Mutating a minibinder against a FAS1 domain-containing protein

The target is a FAS1 domain-containing protein from Pigmentiphaga: MRITHIPGVAAMVLALGLMSSMPAMSRNIVDTAATAGMFSSWLNAVREAGMEQALKSQGPYTVFAPSDEAFAKLPAAQRDALKDKETLVRVVKLHMAAGKILLKDAKEGTRIETEAGKTLTVHRKDRSLRLNEAEVLEPDVEVDNGVINVLDMVLFP

The starting design is a 66-residue minibinder: SVEEEIRRILREGGGDREAVEAAYRLYQTLSLIERADVYDRLRPAEDEDEDARRRREAFLEYVRSR

The predicted pose of the binder on its target:
Amino acid sequence: MRITHIPGVAAMVLALGLMSSMPAMSRNIVDTAATAGMFSSWLNAVREAGMEQALKSQGPYTVFAPSDEAFAKLPAAQRDALKDKETLVRVVKLHMAAGKILLKDAKEGTRIETEAGKTLTVHRKDRSLRLNEAEVLEPDVEVDNGVINVLDMVLFP
Amino acid sequence: SVEEEIRRILREGGGDREAVEAAYRLYQTLSLIERADVYDRLRPAEDEDEDARRRREAFLEYVRSR
Repeated sequence: MRITHIPGVAAMVLALGLMSSMPAMSRNIVDTAATAGMFSSWLNAVREAGMEQALKSQGPYTVFAPSDEAFAKLPAAQRDALKDKETLVRVVKLHMAAGKILLKDAKEGTRIETEAGKTLTVHRKDRSLRLNEAEVLEPDVEVDNGVINVLDMVLFP
Repeated sequence: SVEEEIRRILREGGGDREAVEAAYRLYQTLSLIERADVYDRLRPAEDEDEDARRRREAFLEYVRSR
């Protein structure tokens, strides 16, 4: 009897190699934000900007996620500006930074470089924590591929 | 605890819309990290009976649609 192929061995070797090179992503930025039920506007913007997969499966990233209440505070002119795709992408990237950045470790005046190529300045006053004009409502929520910080307003360039 | 009350509402309400909405109002009082933890603890277990699974899945789907 001739045995021409033993595909099971080759498949097992490939599967083991793939498993060792892939991190387990049980709790990521996108899914964690979705479970909160308060970031639907931000998650829609992330999706439309084409950044959903990056925030779901890549990183590490630090994000500054405005709540739906923060989006509701946008002036009409700024809400209208987000209908332009180029502006939307820039604004979404302004809420993202590469790497794990913990605001508890950031001093007054620390500048955080964003994916938009602009910086956000950390302000600490009377136990208040702000990024530019935005108050951080809940800082340093660590997930498998990064950090989520909740903002009370949308950052605009 | 808020989680215990959410579980009670979902158990007693049979997964209908009024129960789901009442549980969601309690859920909204939680912080981001608390919501993520409760969400994960509410996921159906493999050996959970079908009625319990259905009730919790209805709530979790409601949360995801917000």

All structures and binding effects here are computed, and would need experiments to confirm them.

Step 1 makes the mutations S31T and R64L. The binder's Ser31, in a loop, only grazes target Glu138, and its Arg64, in helix 4, has no lasting contact. The predicted effect on binding, judged against the starting design, is an improvement. Thr31 now rests against target Glu138 and Leu64 against target Ala34, although binder Ile33 loses its backbone hydrogen bond to Glu138. The added packing probably outweighs that loss, and this design becomes the current lead.

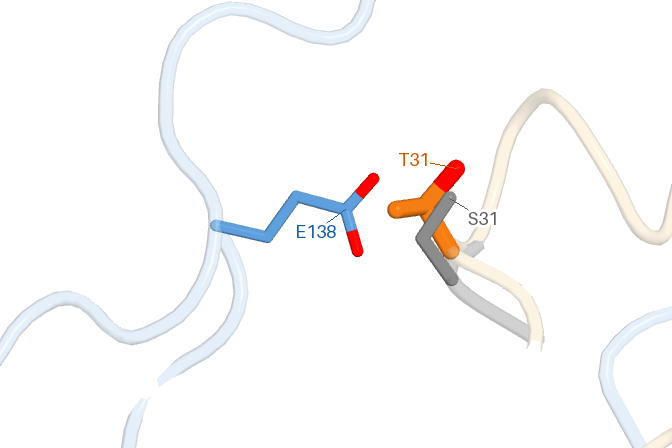
S31T beside target Glu138, with the old side chain gray, the new one orange and the target blue. Throughout, dashed lines are the polar contacts of just the one model drawn; the description keeps to bonds found in a majority of the models.

Step 2 tries L32I, D37Y and Y39T in helix 3. Leu32 nestles among target Ala36, Phe39, Val141 and Ile148, Asp37 forms a salt bridge with target Arg27, and Tyr39 lies against target Thr35. The computed binding call is a large loss. The variant cannot be placed reliably, so its contacts are unknown, but removing a charge pair while reshaping hydrophobic contacts is a plausible cause.

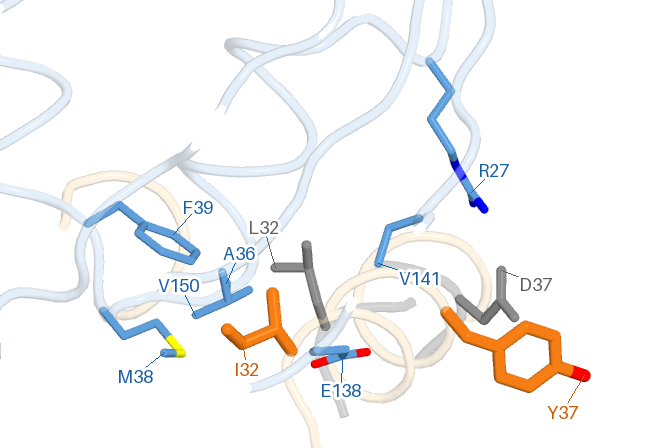
L32I and D37Y near target Arg27, Phe39 and Val141.

Step 3 combines A36L, Y39F and R66E. Binder Ala36 brushes target Arg27, Thr32 and Thr35, and Tyr39 also meets that Thr35. The binder's terminal Arg66 touches target Gly37 and hydrogen-bonds through its backbone to target Ser40. According to the structural model, these mutations decrease binding. No dependable arrangement emerges, though leucine may be too bulky for the space alanine occupies.

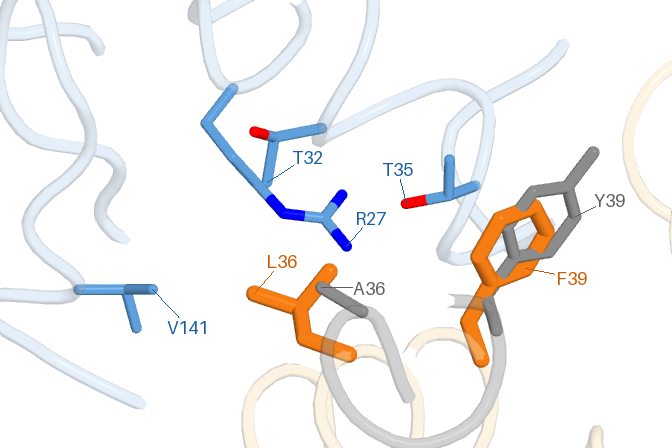
A36L and Y39F with target Arg27, Thr32 and Thr35.

Step 4 brings Y27W, D40M and R66K. Binder Tyr27, in helix 2, hydrogen-bonds to the backbone of target Thr35, Asp40 pairs with target Arg27, and Arg66 meets target Gly37 and Ser40. The prediction: a far worse binder. Its placement is uncertain, but losing the tyrosine hydroxyl and the aspartate's charge could both matter.

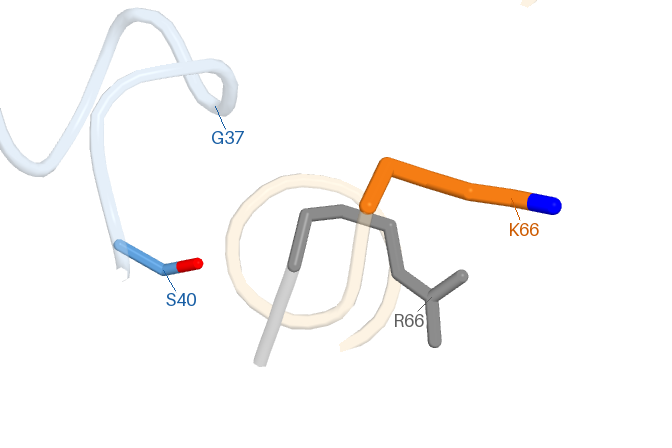
R66K beside target Gly37 and Ser40.

Step 5 introduces I33K, P44G and D51G. Ile33, in helix 3, leans on target Val141, while binder Pro44 and Asp51 make no persistent contact. The modelled effect on binding, relative to the current lead, is a large improvement. Lys33 regains the backbone hydrogen bond to target Glu138, Tyr27 settles against target Ala36, and the backbone of binder Ala36 bonds to target Arg27. Neither glycine engages the target, but any of the three mutations might help the binder seat itself. All are carried forward.

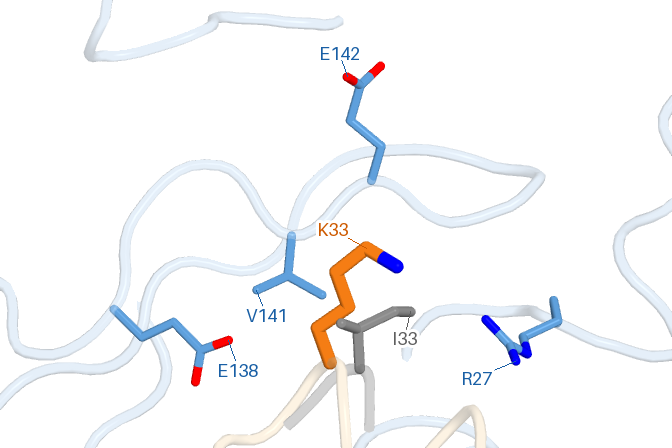
I33K among target Glu138, Val141 and Glu142.

Step 6 tests K33R, V63I and R66H. Lys33 has its backbone bond to target Glu138, Val63 in helix 4 touches target Thr35, and Arg66 meets target Gly37 and Ser40. The predicted binding call is a loss. Arg33 keeps the bond and adds a salt bridge to target Glu138, a hydrogen bond to the backbone of target Asp140 and packing on target Val141. Ile63 still touches Thr35, but His66 loses the Ser40 bond and only skims Gly37. The loosened terminus may cost more than arginine adds.

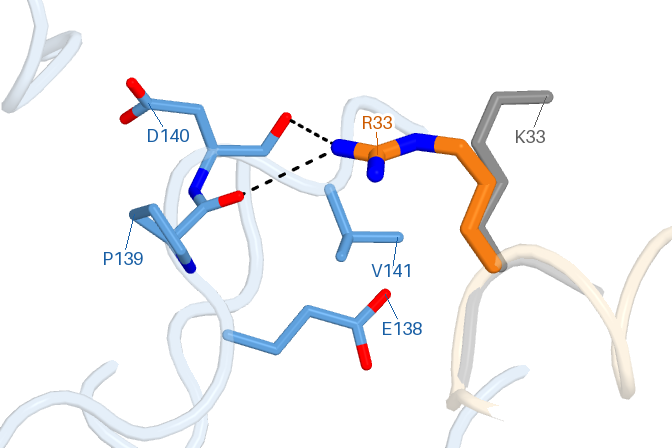
K33R with target Glu138, Asp140 and Val141.

Step 7 makes Y27M, L32D and R43S. Tyr27 contacts target Thr35 and Ala36, Leu32 sits in the target's hydrophobic patch of Phe39, Val141, Ile148 and Val150, and binder Arg43 has no regular partner. In the model, these mutations sharply decrease binding. There is no trustworthy bound structure, but burying a charged aspartate among nonpolar side chains would probably be costly.

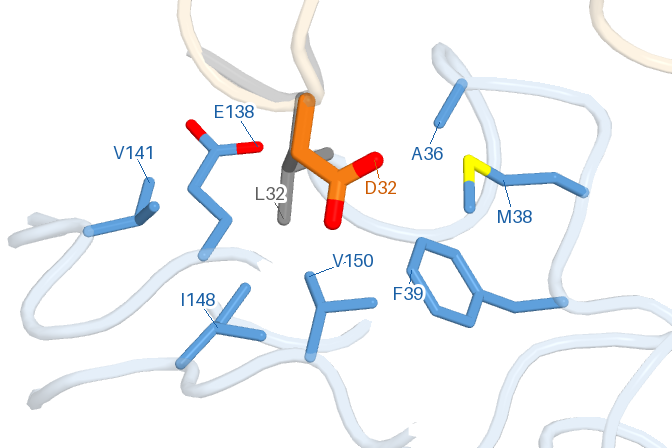
L32D amid target Phe39, Val141, Ile148 and Val150.

Step 8 tries Y27K, Y39F and R66Q. Both binder tyrosines touch target Thr35, Tyr27 also reaches target Ala36, and Arg66 meets target Gly37 and Ser40. The computed result: a much worse binder. The binder shifts, with Lys27 bonding to the backbone of target Ala36 instead of Thr35. The new phenylalanine stays on Thr35 and Gln66 keeps only the Ser40 bond, while binder Ala36 loses its bond to target Arg27. The Tyr27 ring may help hold the binder in register.

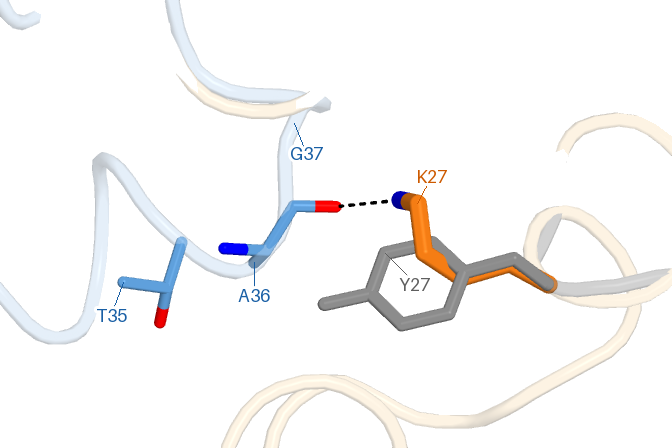
Y27K alongside target Thr35, Ala36 and Gly37.

Step 9 combines Y27F, T31M and Y39D, replacing the tyrosines on target Thr35 and the threonine on target Glu138. The expected effect on binding, compared with the current lead, is a large reduction. The model finds no convincing placement. Phenylalanine cannot make Tyr27's hydrogen bond and aspartate lacks Tyr39's broad ring, so either could contribute.

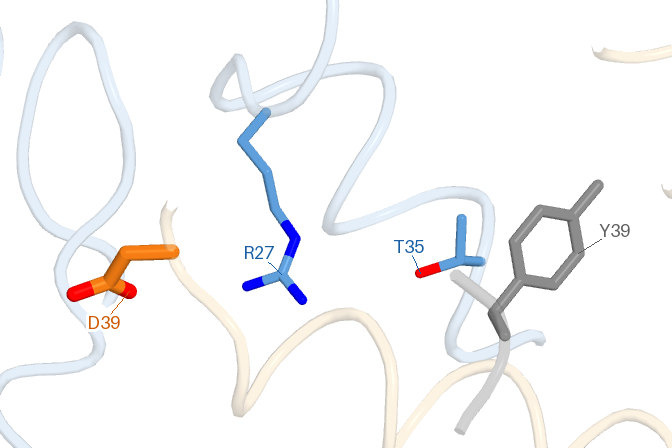
Y39D near target Arg27 and Thr35.

Step 10 introduces L32F, R35H and R43V. Leu32 occupies the target's hydrophobic patch, Arg35 in helix 3 lies on target Ala36 and hydrogen-bonds to its backbone, and binder Arg43 has no stable contact. The modelled binding call is a heavy loss. The new contacts are unresolved, but phenylalanine may crowd the patch, and histidine may lack arginine's reach.

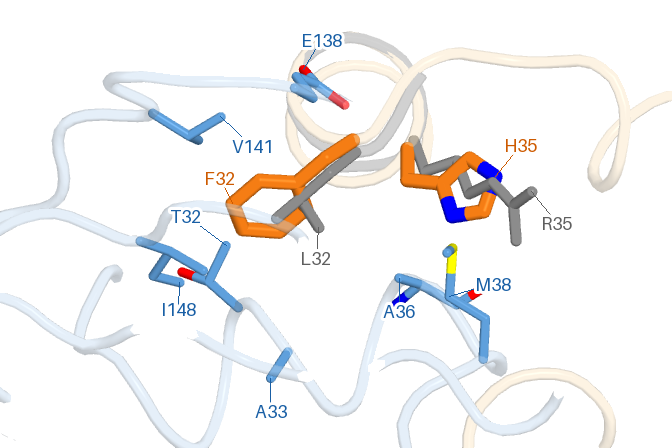
L32F and R35H with target Ala36, Val141 and Ile148.

Step 11 tests T31V, K33Y and L64F. Binder Thr31 and Lys33 both contact target Glu138, and Leu64 rests on target Ala34. According to the model, the trio greatly decreases binding. No reliable complex is available to explain why, though the new aromatic rings may fit poorly.

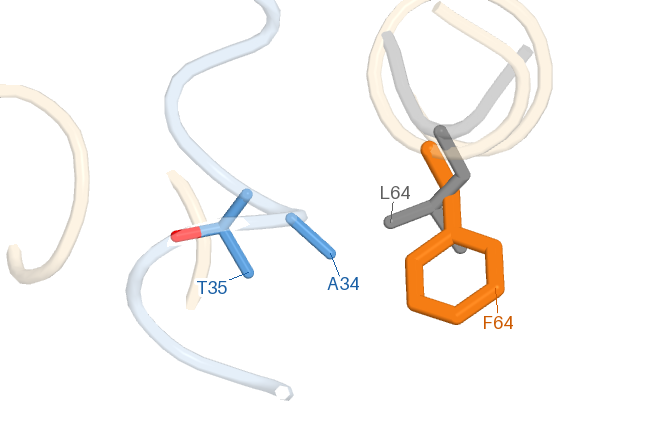
L64F next to target Ala34 and Thr35.

Step 12 makes T31F, L32I and D40V, at positions that touch the target's Glu138, hydrophobic patch and Arg27, respectively. The prediction: a far weaker binder. It docks differently, with Phe31 making no lasting contact and Val40 touching target Leu137 in place of the salt bridge. Ile32 meets target Ala36, Phe39 and Val141 but misses Ile148 and Val150. Disturbing several anchors at once probably undoes the original fit.

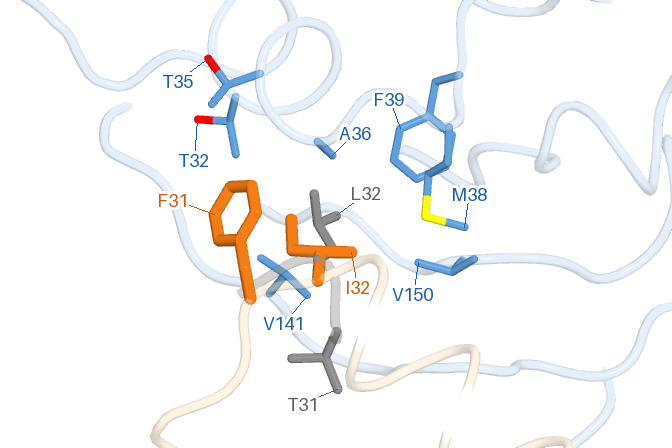
L32I and T31F with target Ala36, Phe39 and Val141.

Step 13 pairs L32I with A36K and L64H. Leu32 fills the patch, the backbone of binder Ala36 bonds to target Arg27, and Leu64 lies on target Ala34. The computed effect on binding is a steep reduction. The binder shifts, Ile32 again misses target Ile148 and Val150, His64 hardly reaches Ala34, and Tyr27 leaves target Ala36. Lys36 also brings a positive charge close to target Arg27, which likely repels it.

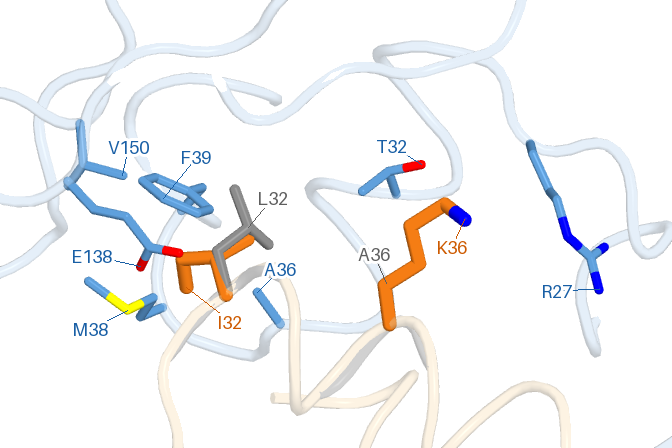
L32I and A36K near target Arg27, Thr32 and Phe39.

Step 14 tries R35K, A36G and D37E. Arg35 engages target Ala36, while binder Ala36 and Asp37 both hold target Arg27. The predicted binding call is a large loss. Lys35 preserves arginine's contacts, but Gly36 and Glu37 merely brush Arg27, and Tyr27 slips off target Ala36. New hydrogen bonds from Thr31 to target Glu138 and from Arg43 to the backbone of target Met25 apparently cannot compensate. Geometry around Arg27 seems to matter as well as charge.

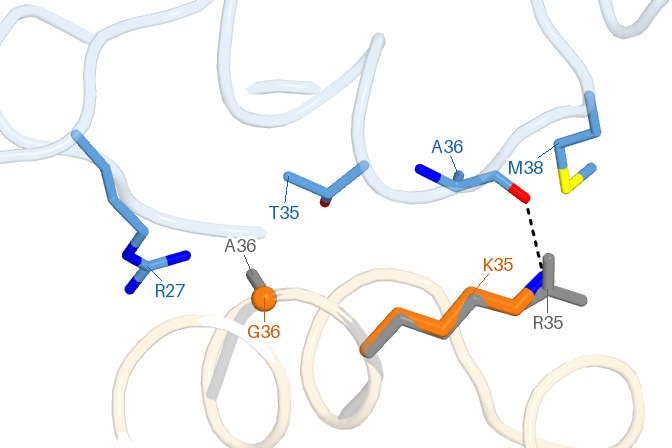
R35K and A36G beside target Arg27, Thr35 and Ala36.

Step 15 combines L32Y and Y39S, changing the leucine in the target's patch and a tyrosine on target Thr35. In the structural model, the pair strongly decreases binding. The bound position is unclear, but tyrosine may be too large and polar for the patch, and serine too small to replace a ring.

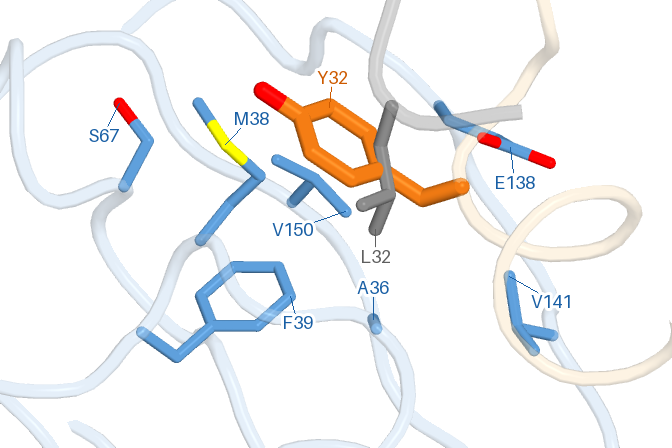
L32Y among target Phe39, Val141 and Val150.

Step 16 introduces Y24F, E57L and R66Q. Tyr24, in helix 2, hydrogen-bonds to the backbone of target Gly37, Glu57 in helix 4 has no regular contact, and Arg66 meets target Gly37 and Ser40. The computed result: a better binder. Phe24 loses the hydrogen bond and only grazes Gly37, Leu57 gains no partner, and Gln66 keeps arginine's contacts. The contacts do not explain the gain, but this design becomes the current lead.

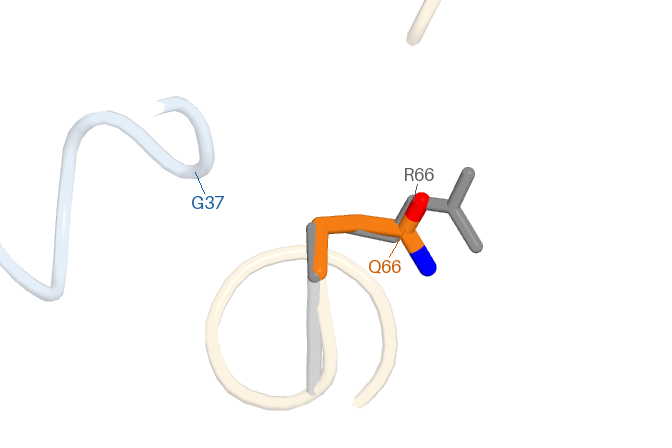
R66Q next to target Gly37.

Step 17 tests K33I, L64R and Q66R, each restoring a starting residue. Lys33 bonds to target Glu138, Leu64 rests on target Ala34, and Gln66 meets target Gly37 and Ser40. The predicted effect on binding, judged against the current lead, is a large reduction. Ile33 trades the backbone bond for packing on target Val141, Arg64 only skims the target, and Arg66 keeps glutamine's contacts. Thr31 leaves target Glu138, Leu32 exchanges target Val150 for Ala36, and Tyr27 gains packing on target Thr35. Weaker holds on Glu138 and Ala34 are a likely cause.

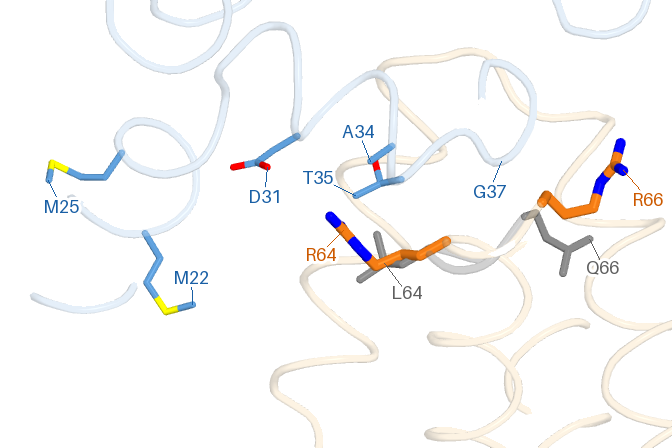
Q66R and L64R with target Asp31, Ala34, Thr35 and Gly37.

The best design comes from step 16 and is predicted to bind far better than the start, with a confidently modelled interface. It carries Y24F, S31T, I33K, P44G, D51G, E57L, R64L and R66Q.

Its sequence is: SVEEEIRRILREGGGDREAVEAAFRLYQTLTLKERADVYDRLRGAEDEDEGARRRRLAFLEYVLSQ

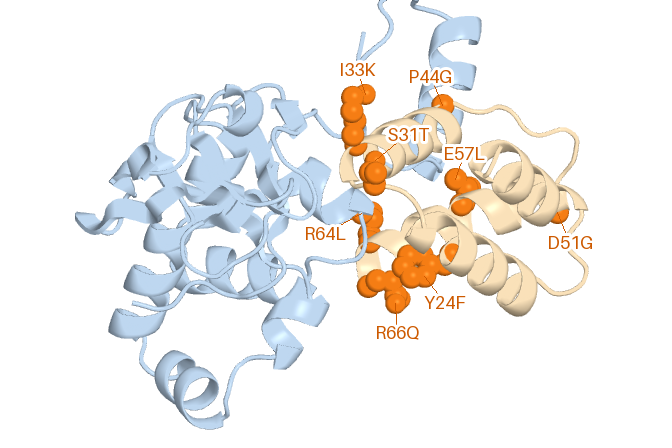
The final complex, with the target pale blue, the binder pale orange and side chains that differ from the start as orange spheres.

Because mutations always come in groups, the preferences of single positions are inferences. The predictions favor leucine at binder position 32, reaching target Phe39, Val141, Ile148 and Val150, flanked by Thr31 and Lys33 on target Glu138. Facing target Arg27, they favor aspartates at binder positions 37 and 40 and a small alanine at 36. Along the target's Ala34 to Gly37, they favor binder Tyr27 and Arg35 for hydrogen bonds to the backbone, and Tyr39, Val63 and Leu64 for packing, with glutamine or arginine at 66.

The predictions argue against aromatic, charged or beta-branched replacements for binder Leu32, against giving up the tyrosines at 27 and 39, and against removing the aspartates or adding bulk or positive charge next to target Arg27.